# Refining a minibinder against a Cyanovirin-N domain-containing protein

The binder covers a surface with two parts on its target, a Cyanovirin-N domain-containing protein from leotiomyceta. One is a leucine-rich helix and its flanking loops near the N-terminus. The other is a more polar patch of strands and a short, charged helix. The binder itself is a helical minibinder of 75 residues.

Target sequence: MRSTTAAVASSPVQLLLLLHSPSKQLPHPTPSTMSFHLSGEDIRIEDNHILRARLRNVNGDLVDAEIDLDHCLGNADGMIQWDNRDFSQSCQNVHYAIEGGGAVPVLRCELRTEEGNWEARDVNLAERIENQDGRFVFT

Starting binder: QSERYVREGVEILIKLIEKQLKGLNSSKSQLKFWARKGNYKKARKQLERLYRKGFIPEETLDKFELALDFIERNQ

In silico complex, binder last:
Amino acid sequence: MRSTTAAVASSPVQLLLLLHSPSKQLPHPTPSTMSFHLSGEDIRIEDNHILRARLRNVNGDLVDAEIDLDHCLGNADGMIQWDNRDFSQSCQNVHYAIEGGGAVPVLRCELRTEEGNWEARDVNLAERIENQDGRFVFT
Amino acid sequence: QSERYVREGVEILIKLIEKQLKGLNSSKSQLKFWARKGNYKKARKQLERLYRKGFIPEETLDKFELALDFIERNQ
Repeated sequence: MRSTTAAVASSPVQLLLLLHSPSKQLPHPTPSTMSFHLSGEDIRIEDNHILRARLRNVNGDLVDAEIDLDHCLGNADGMIQWDNRDFSQSCQNVHYAIEGGGAVPVLRCELRTEEGNWEARDVNLAERIENQDGRFVFT
Repeated sequence: QSERYVREGVEILIKLIEKQLKGLNSSKSQLKFWARKGNYKKARKQLERLYRKGFIPEETLDKFELALDFIERNQ
């Protein structure tokens, strides 16, 4: 229900105006119930690259699950990127955290820049990692 | 003039990212990186994922697409 044909900005001033005008208000999509942290316990990252948890399956039982994030994430252009690999080879202090008032499961780390400095980087894991029947799935 | 419009459009996009993604610091950081690198395809894909996963509403996605469309038309 996106309004892709309604308005075109011809200048930065017009862009700002359009960004402040009202749009058609629709109900928000319900947050995904497949966000793994809402159906998991003991969530942590081990060895800088293994996401581990106990995940609730379709029977309601908590089962051990893991996924190797080095198969899902990499470092390109000084940023952690999905659909790449081996991110942990240029990171330190990789750990799991929650942000957004409990709504966002995050990988936090320090990434080595090309200048040799360490910069904080975060990844919202719920963008591409799901709990499917007690197993981590990269989607 | 088009170089100026792209620069100003990217600055507007950066400010929109800061304003609209409060509480989503991980996604905000990545989107600013894509915007500054001029990788608007990756920025759009990430915004669509955030919408599909319920992290941002349709109104917010529409605002981002307006800004991204402006920038790309002026390249």

All structures and changes in binding described here are computed predictions, not measurements.

## 1. S27T

The S27T change is predicted to hurt binding severely. In the starting binder, S27 on helix 2 hydrogen-bonds to target E127, but the variant has no reliable pose. Threonine keeps the hydroxyl, so its extra methyl group may crowd the site.

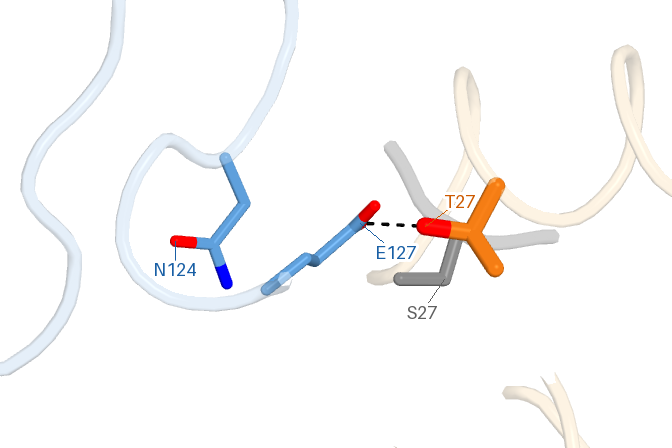
S27T beside target N124 and E127, with the old side chain gray, the new one orange and target residues blue. Only one of the repeated predictions is pictured each time, with dashes for its possible hydrogen bonds; the discussion ignores those that don't recur across predictions.

## 2. S27L

On this prediction, S27L would make binding much weaker. Leucine cannot form the side-chain hydrogen bond to target E127, and the binder's placement becomes uncertain. Both replacements enlarge serine, suggesting that space here is limited.

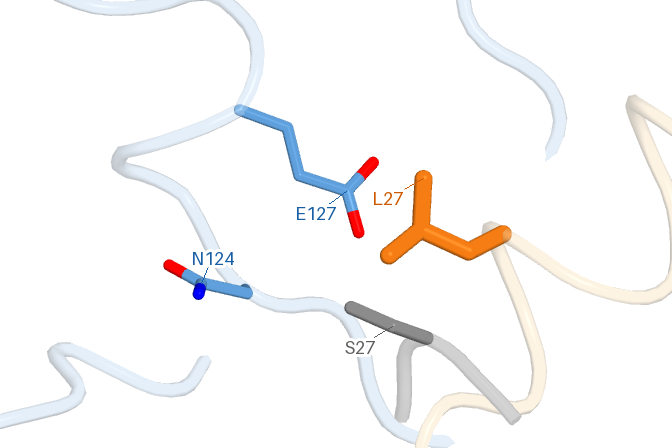
S27L beside target N124 and E127.

## 3. F33K

Per the model, binding after F33K falls far below the running best. F33 on helix 2 rests against target D77 and M79. Lysine might pair with the aspartate, yet no dependable complex emerges, perhaps because the ring's packing matters more.

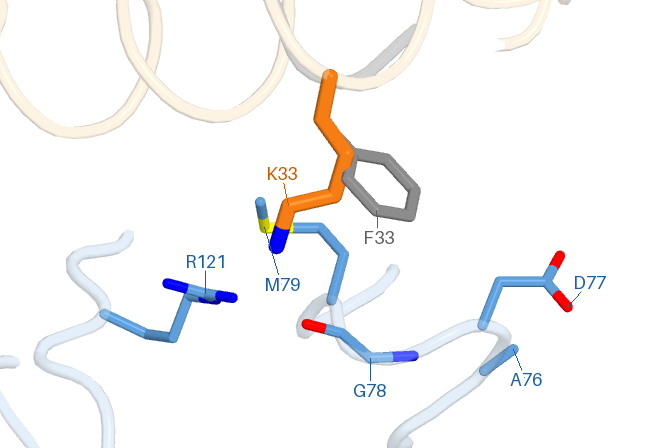
F33K, overlaid on the earlier pose, near target D77 and M79.

## 4. A67Q

The A67Q variant is expected to bind far less tightly than the running best. A67 on helix 4 touches target L15. The variant cannot be placed with confidence, and a longer, polar side chain probably suits this nonpolar spot poorly.

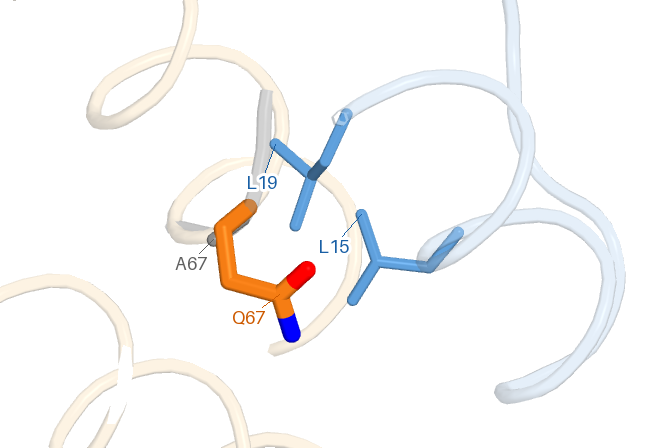
A67Q, overlaid on the earlier pose, near target L15 and L19.

## 5. W34T/E58V

The W34T/E58V change greatly hurts predicted binding. W34 on helix 2 lies against target Q81, while E58 on helix 4 touches target M1 and hydrogen-bonds to the backbone of target R2. The design removes both ring and carboxylate and has no clear pose, so either loss could be responsible.

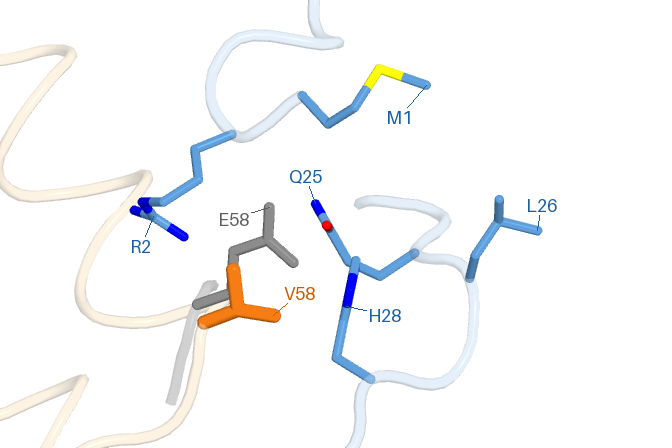
E58V near target M1, R2 and L26.

## 6. E8A/E59N

On this prediction, E8A/E59N would weaken binding sharply. E8 on helix 1 meets target P12, and E59 on helix 4 meets target S23. Shorter reach or lost negative charge may matter, but the variant's geometry is too uncertain to tell.

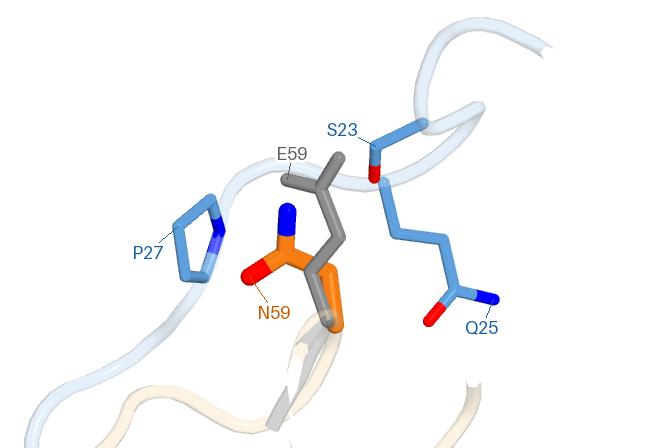
E59N near target S23, Q25 and P27.

## 7. F33S

Modelled binding after F33S drops steeply from the running best, with no trustworthy pose. Serine is too small to cover target D77 and M79 as phenylalanine does. As with lysine, losing the ring is the likely cost.

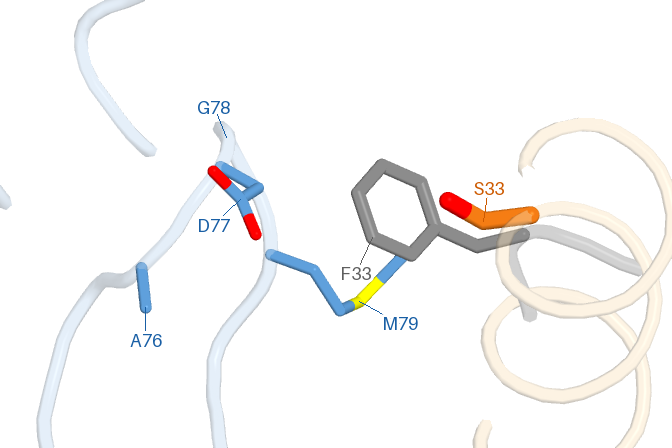
F33S, overlaid on the earlier pose, near target D77 and M79.

## 8. K53V

The K53V variant is predicted to bind much less tightly than the running best. K53 on helix 3 forms a salt bridge with target E130 and a backbone hydrogen bond with target S32. Short, neutral valine cannot keep the bridge, which may explain why its placement is unresolved.

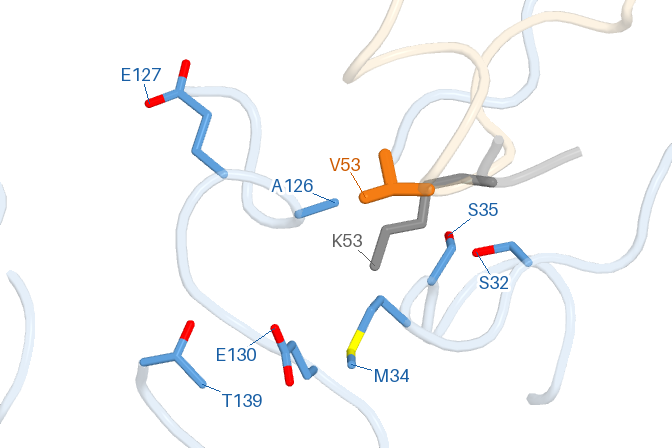
K53V near target S32, E127 and E130.

## 9. R49Q

The R49Q change badly hurts computed binding. R49 on helix 3 pairs with target E127 but also presses against the like-charged target R128. Glutamine yields no convincing pose, suggesting that arginine's contacts outweigh any repulsion.

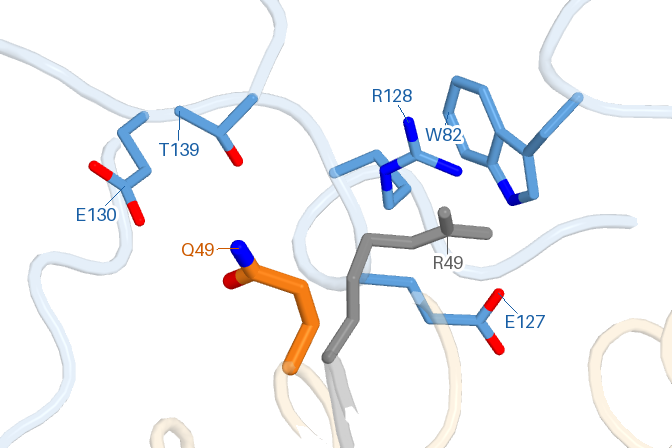
R49Q near target E127 and R128.

## 10. I12F/E58L

On this prediction, I12F/E58L would make binding weaker. F12 on helix 1 keeps isoleucine's contacts with target P12, L15 and L16, while L58 leaves target M1 and R2 for target L26. Binder W34 and F70 gain contacts, but binder L16, L61 and A67 lose theirs. The bulky ring may push neighbors away, or the lost hydrogen bond of E58 may be the cost.

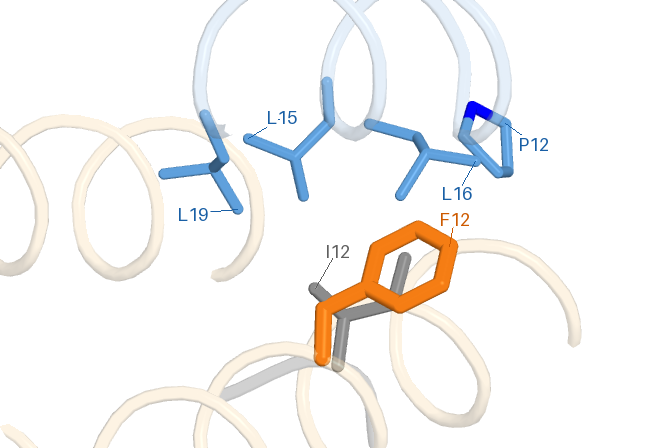
I12F among target P12, L15, L16 and L19.

## 11. L61D

Per the model, binding after L61D moves sharply downward from the running best. L61 on helix 4 leans on target R2, whereas D61 hydrogen-bonds to target H28 in a shifted pose. Binder Y5, L16 and N25 lose contacts, which the new interactions apparently cannot offset.

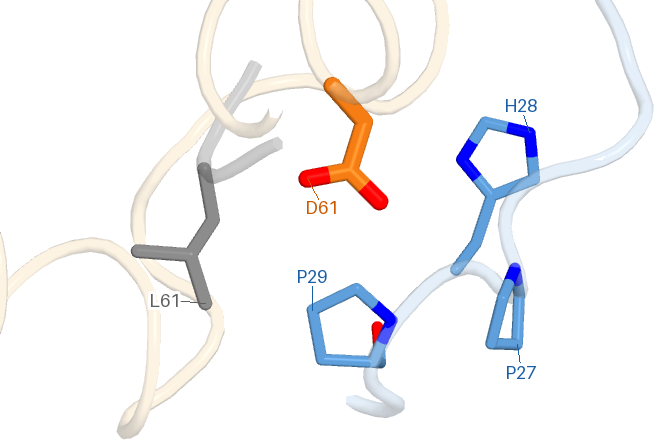
L61D near target H28 and P29, with the old binder overlaid on the new pose.

## 12. E48R

The E48R variant is expected to bind far more loosely than the running best. E48 on helix 3 has no consistent target partner, and the variant has no reliable placement. The contacts do not explain this result.

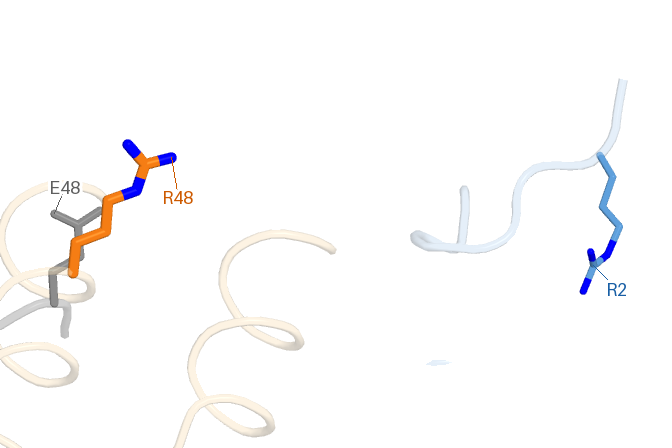
E48R shown with target R2.

## 13. Q30Y/R73V

The Q30Y/R73V change is predicted to help binding. On helix 2, Q30 hydrogen-bonds to the backbone of target I80, whereas Y30 lies against target W82 and D83 and hydrogen-bonds to the latter. On helix 4, V73 trades arginine's hydrogen bond to the backbone of target A9 for packing against target V8.

Binder N25 and S26 also leave target E99 and bond to target D122 and E127, respectively. Added nonpolar packing plausibly helps, though neither replacement can be credited alone. Both are carried forward as the running best.

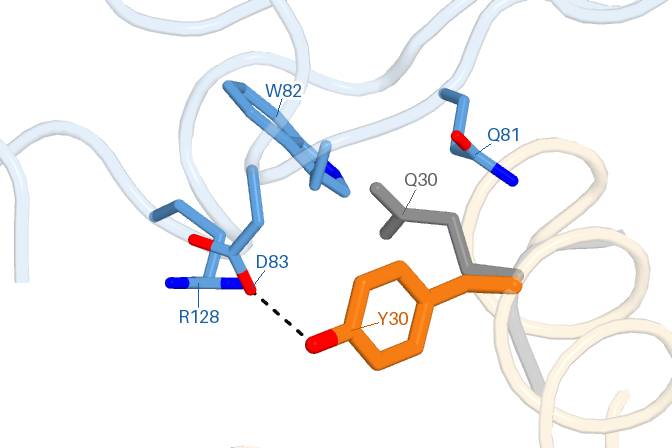
Q30Y near target W82 and D83, with the old binder overlaid on the new pose.

## 14. K53R

On this prediction, K53R would weaken binding. In the running best, K53 bridges to target E130 and hydrogen-bonds to target T139. Arginine keeps both and adds hydrogen bonds to the backbone of target A126, E127 and I129. The contacts leave the decline unexplained, a reminder that more contacts need not be better.

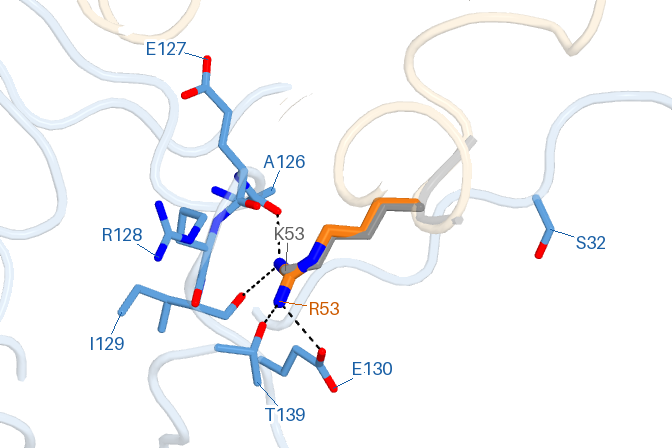
K53R near target A126, E127, I129, E130 and T139.

## 15. E8I/R49K

Computed binding after E8I/R49K sinks far below the running best, and the pose is uncertain. E8 touches target P12, while R49 now rests on target R128 and hydrogen-bonds to the backbone of target T139. Lysine keeps the charge but may miss that bond, although E8I could equally be the cause.

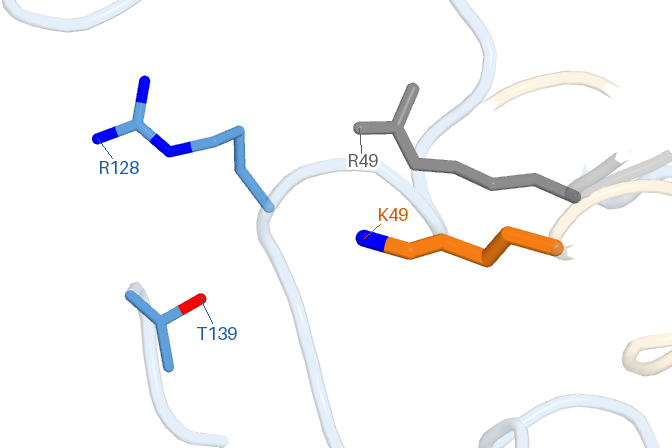
R49K beside target R128 and T139.

## 16. Q46N/F55Y

The Q46N/F55Y variant is predicted to bind far less tightly than the running best. Q46 on helix 3 hydrogen-bonds to target R128, and the binder's loop residue F55 nestles against target N124, A126 and E127. Asparagine may fall short or tyrosine's hydroxyl may not fit, but there is no firm structure to decide.

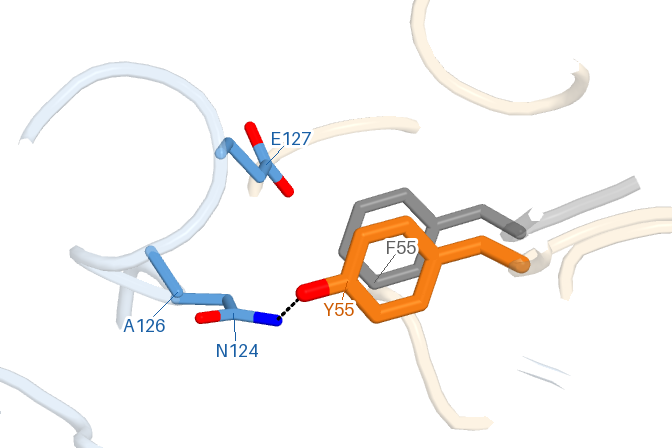
F55Y beside target N124, A126 and E127.

## 17. R49F/L61A

The R49F/L61A change severely hurts modelled binding and leaves the docking unclear. Phenylalanine cannot reproduce arginine's hydrogen bond to target T139, and alanine offers less surface to target R2. Either could contribute.

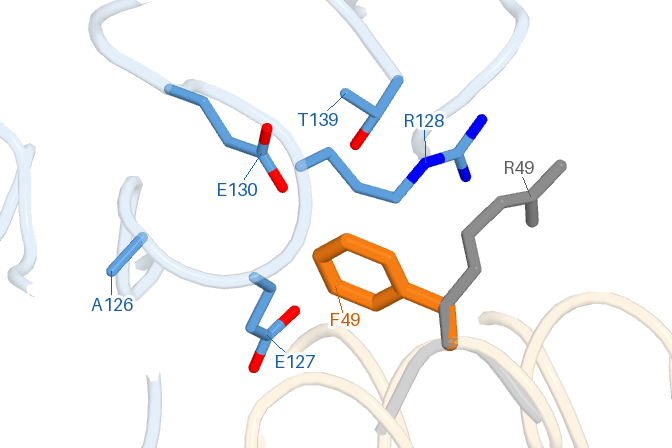
R49F, overlaid on the earlier pose, near target R128 and T139.

## 18. S26R/A67I

On this prediction, S26R/A67I would make binding much weaker. S26 on helix 2 touches target V123 and hydrogen-bonds to target E127, while A67 sits against target L15. No dependable pose results, and enlarging either small residue may crowd the interface.

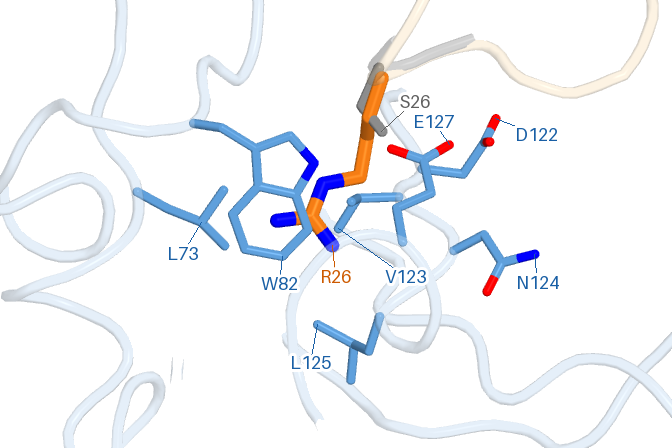
S26R, overlaid on the earlier pose, near target V123, N124 and E127.

## 19. K63E

Per the model, binding after K63E moves upward relative to the running best. K63 on helix 4 touches target L19 and hydrogen-bonds to its backbone. E63 keeps only the packing, while binder P57 gains contact with target H28 and binder Y51 loses target R2. These contacts offer no clear explanation, though a more acidic helix 4 may suit target R2. The replacement is kept.

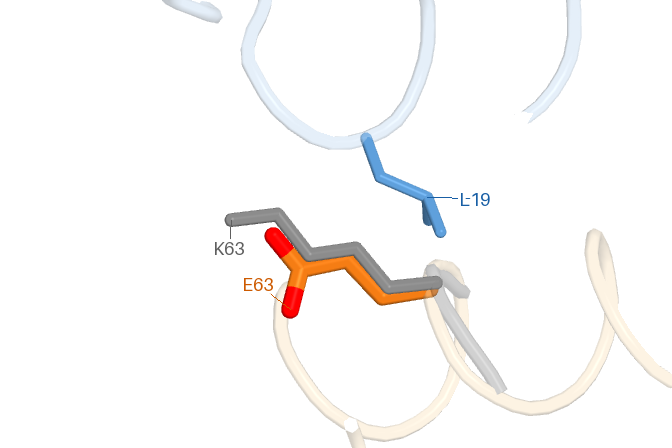
K63E beside target L19.

## The resulting binder

The best design overall is Q30Y/K63E/R73V, predicted to bind far better than the start, with a confidently modelled interface.

Final sequence: QSERYVREGVEILIKLIEKQLKGLNSSKSYLKFWARKGNYKKARKQLERLYRKGFIPEETLDEFELALDFIEVNQ

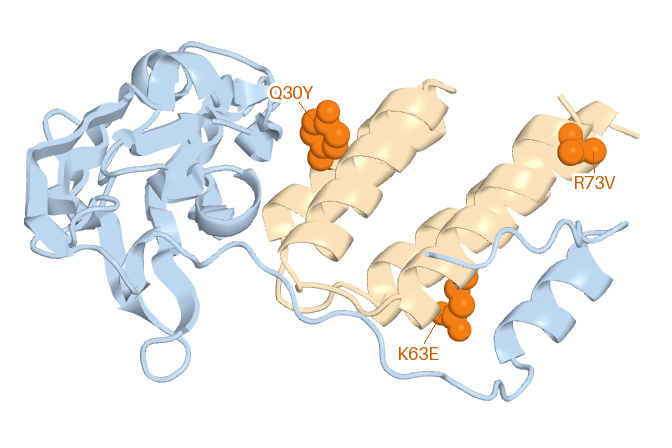
The whole final complex, with the target pale blue, the binder pale orange and the side chains changed by Q30Y/K63E/R73V as orange spheres.

## What this target wants from a binder

Along the target's V8 to L19 stretch, the predictions favor a largely nonpolar face, supplied by binder I12, L66, F70, V73 and a small A67. In the final model, acidic binder E58, D62 and E65 form salt bridges with target R2, and glutamate is preferred to lysine at binder position 63.

At the polar patch, the predictions favor a small serine at binder position 27 facing target E127, arginine at 49 reaching target R128 and T139, and lysine at 53 pairing with target E130. Binder S26 and Q46 add hydrogen bonds, and Y30 and F55 add aromatic packing, though Y30 is tested only together with V73.

The predictions argue against enlarging binder S27 or A67, placing aspartate at 61, reversing the charge of E48, or exchanging K53 even for arginine. Removing the F33 ring is also costly in the starting pose, although it is not among the final contacts.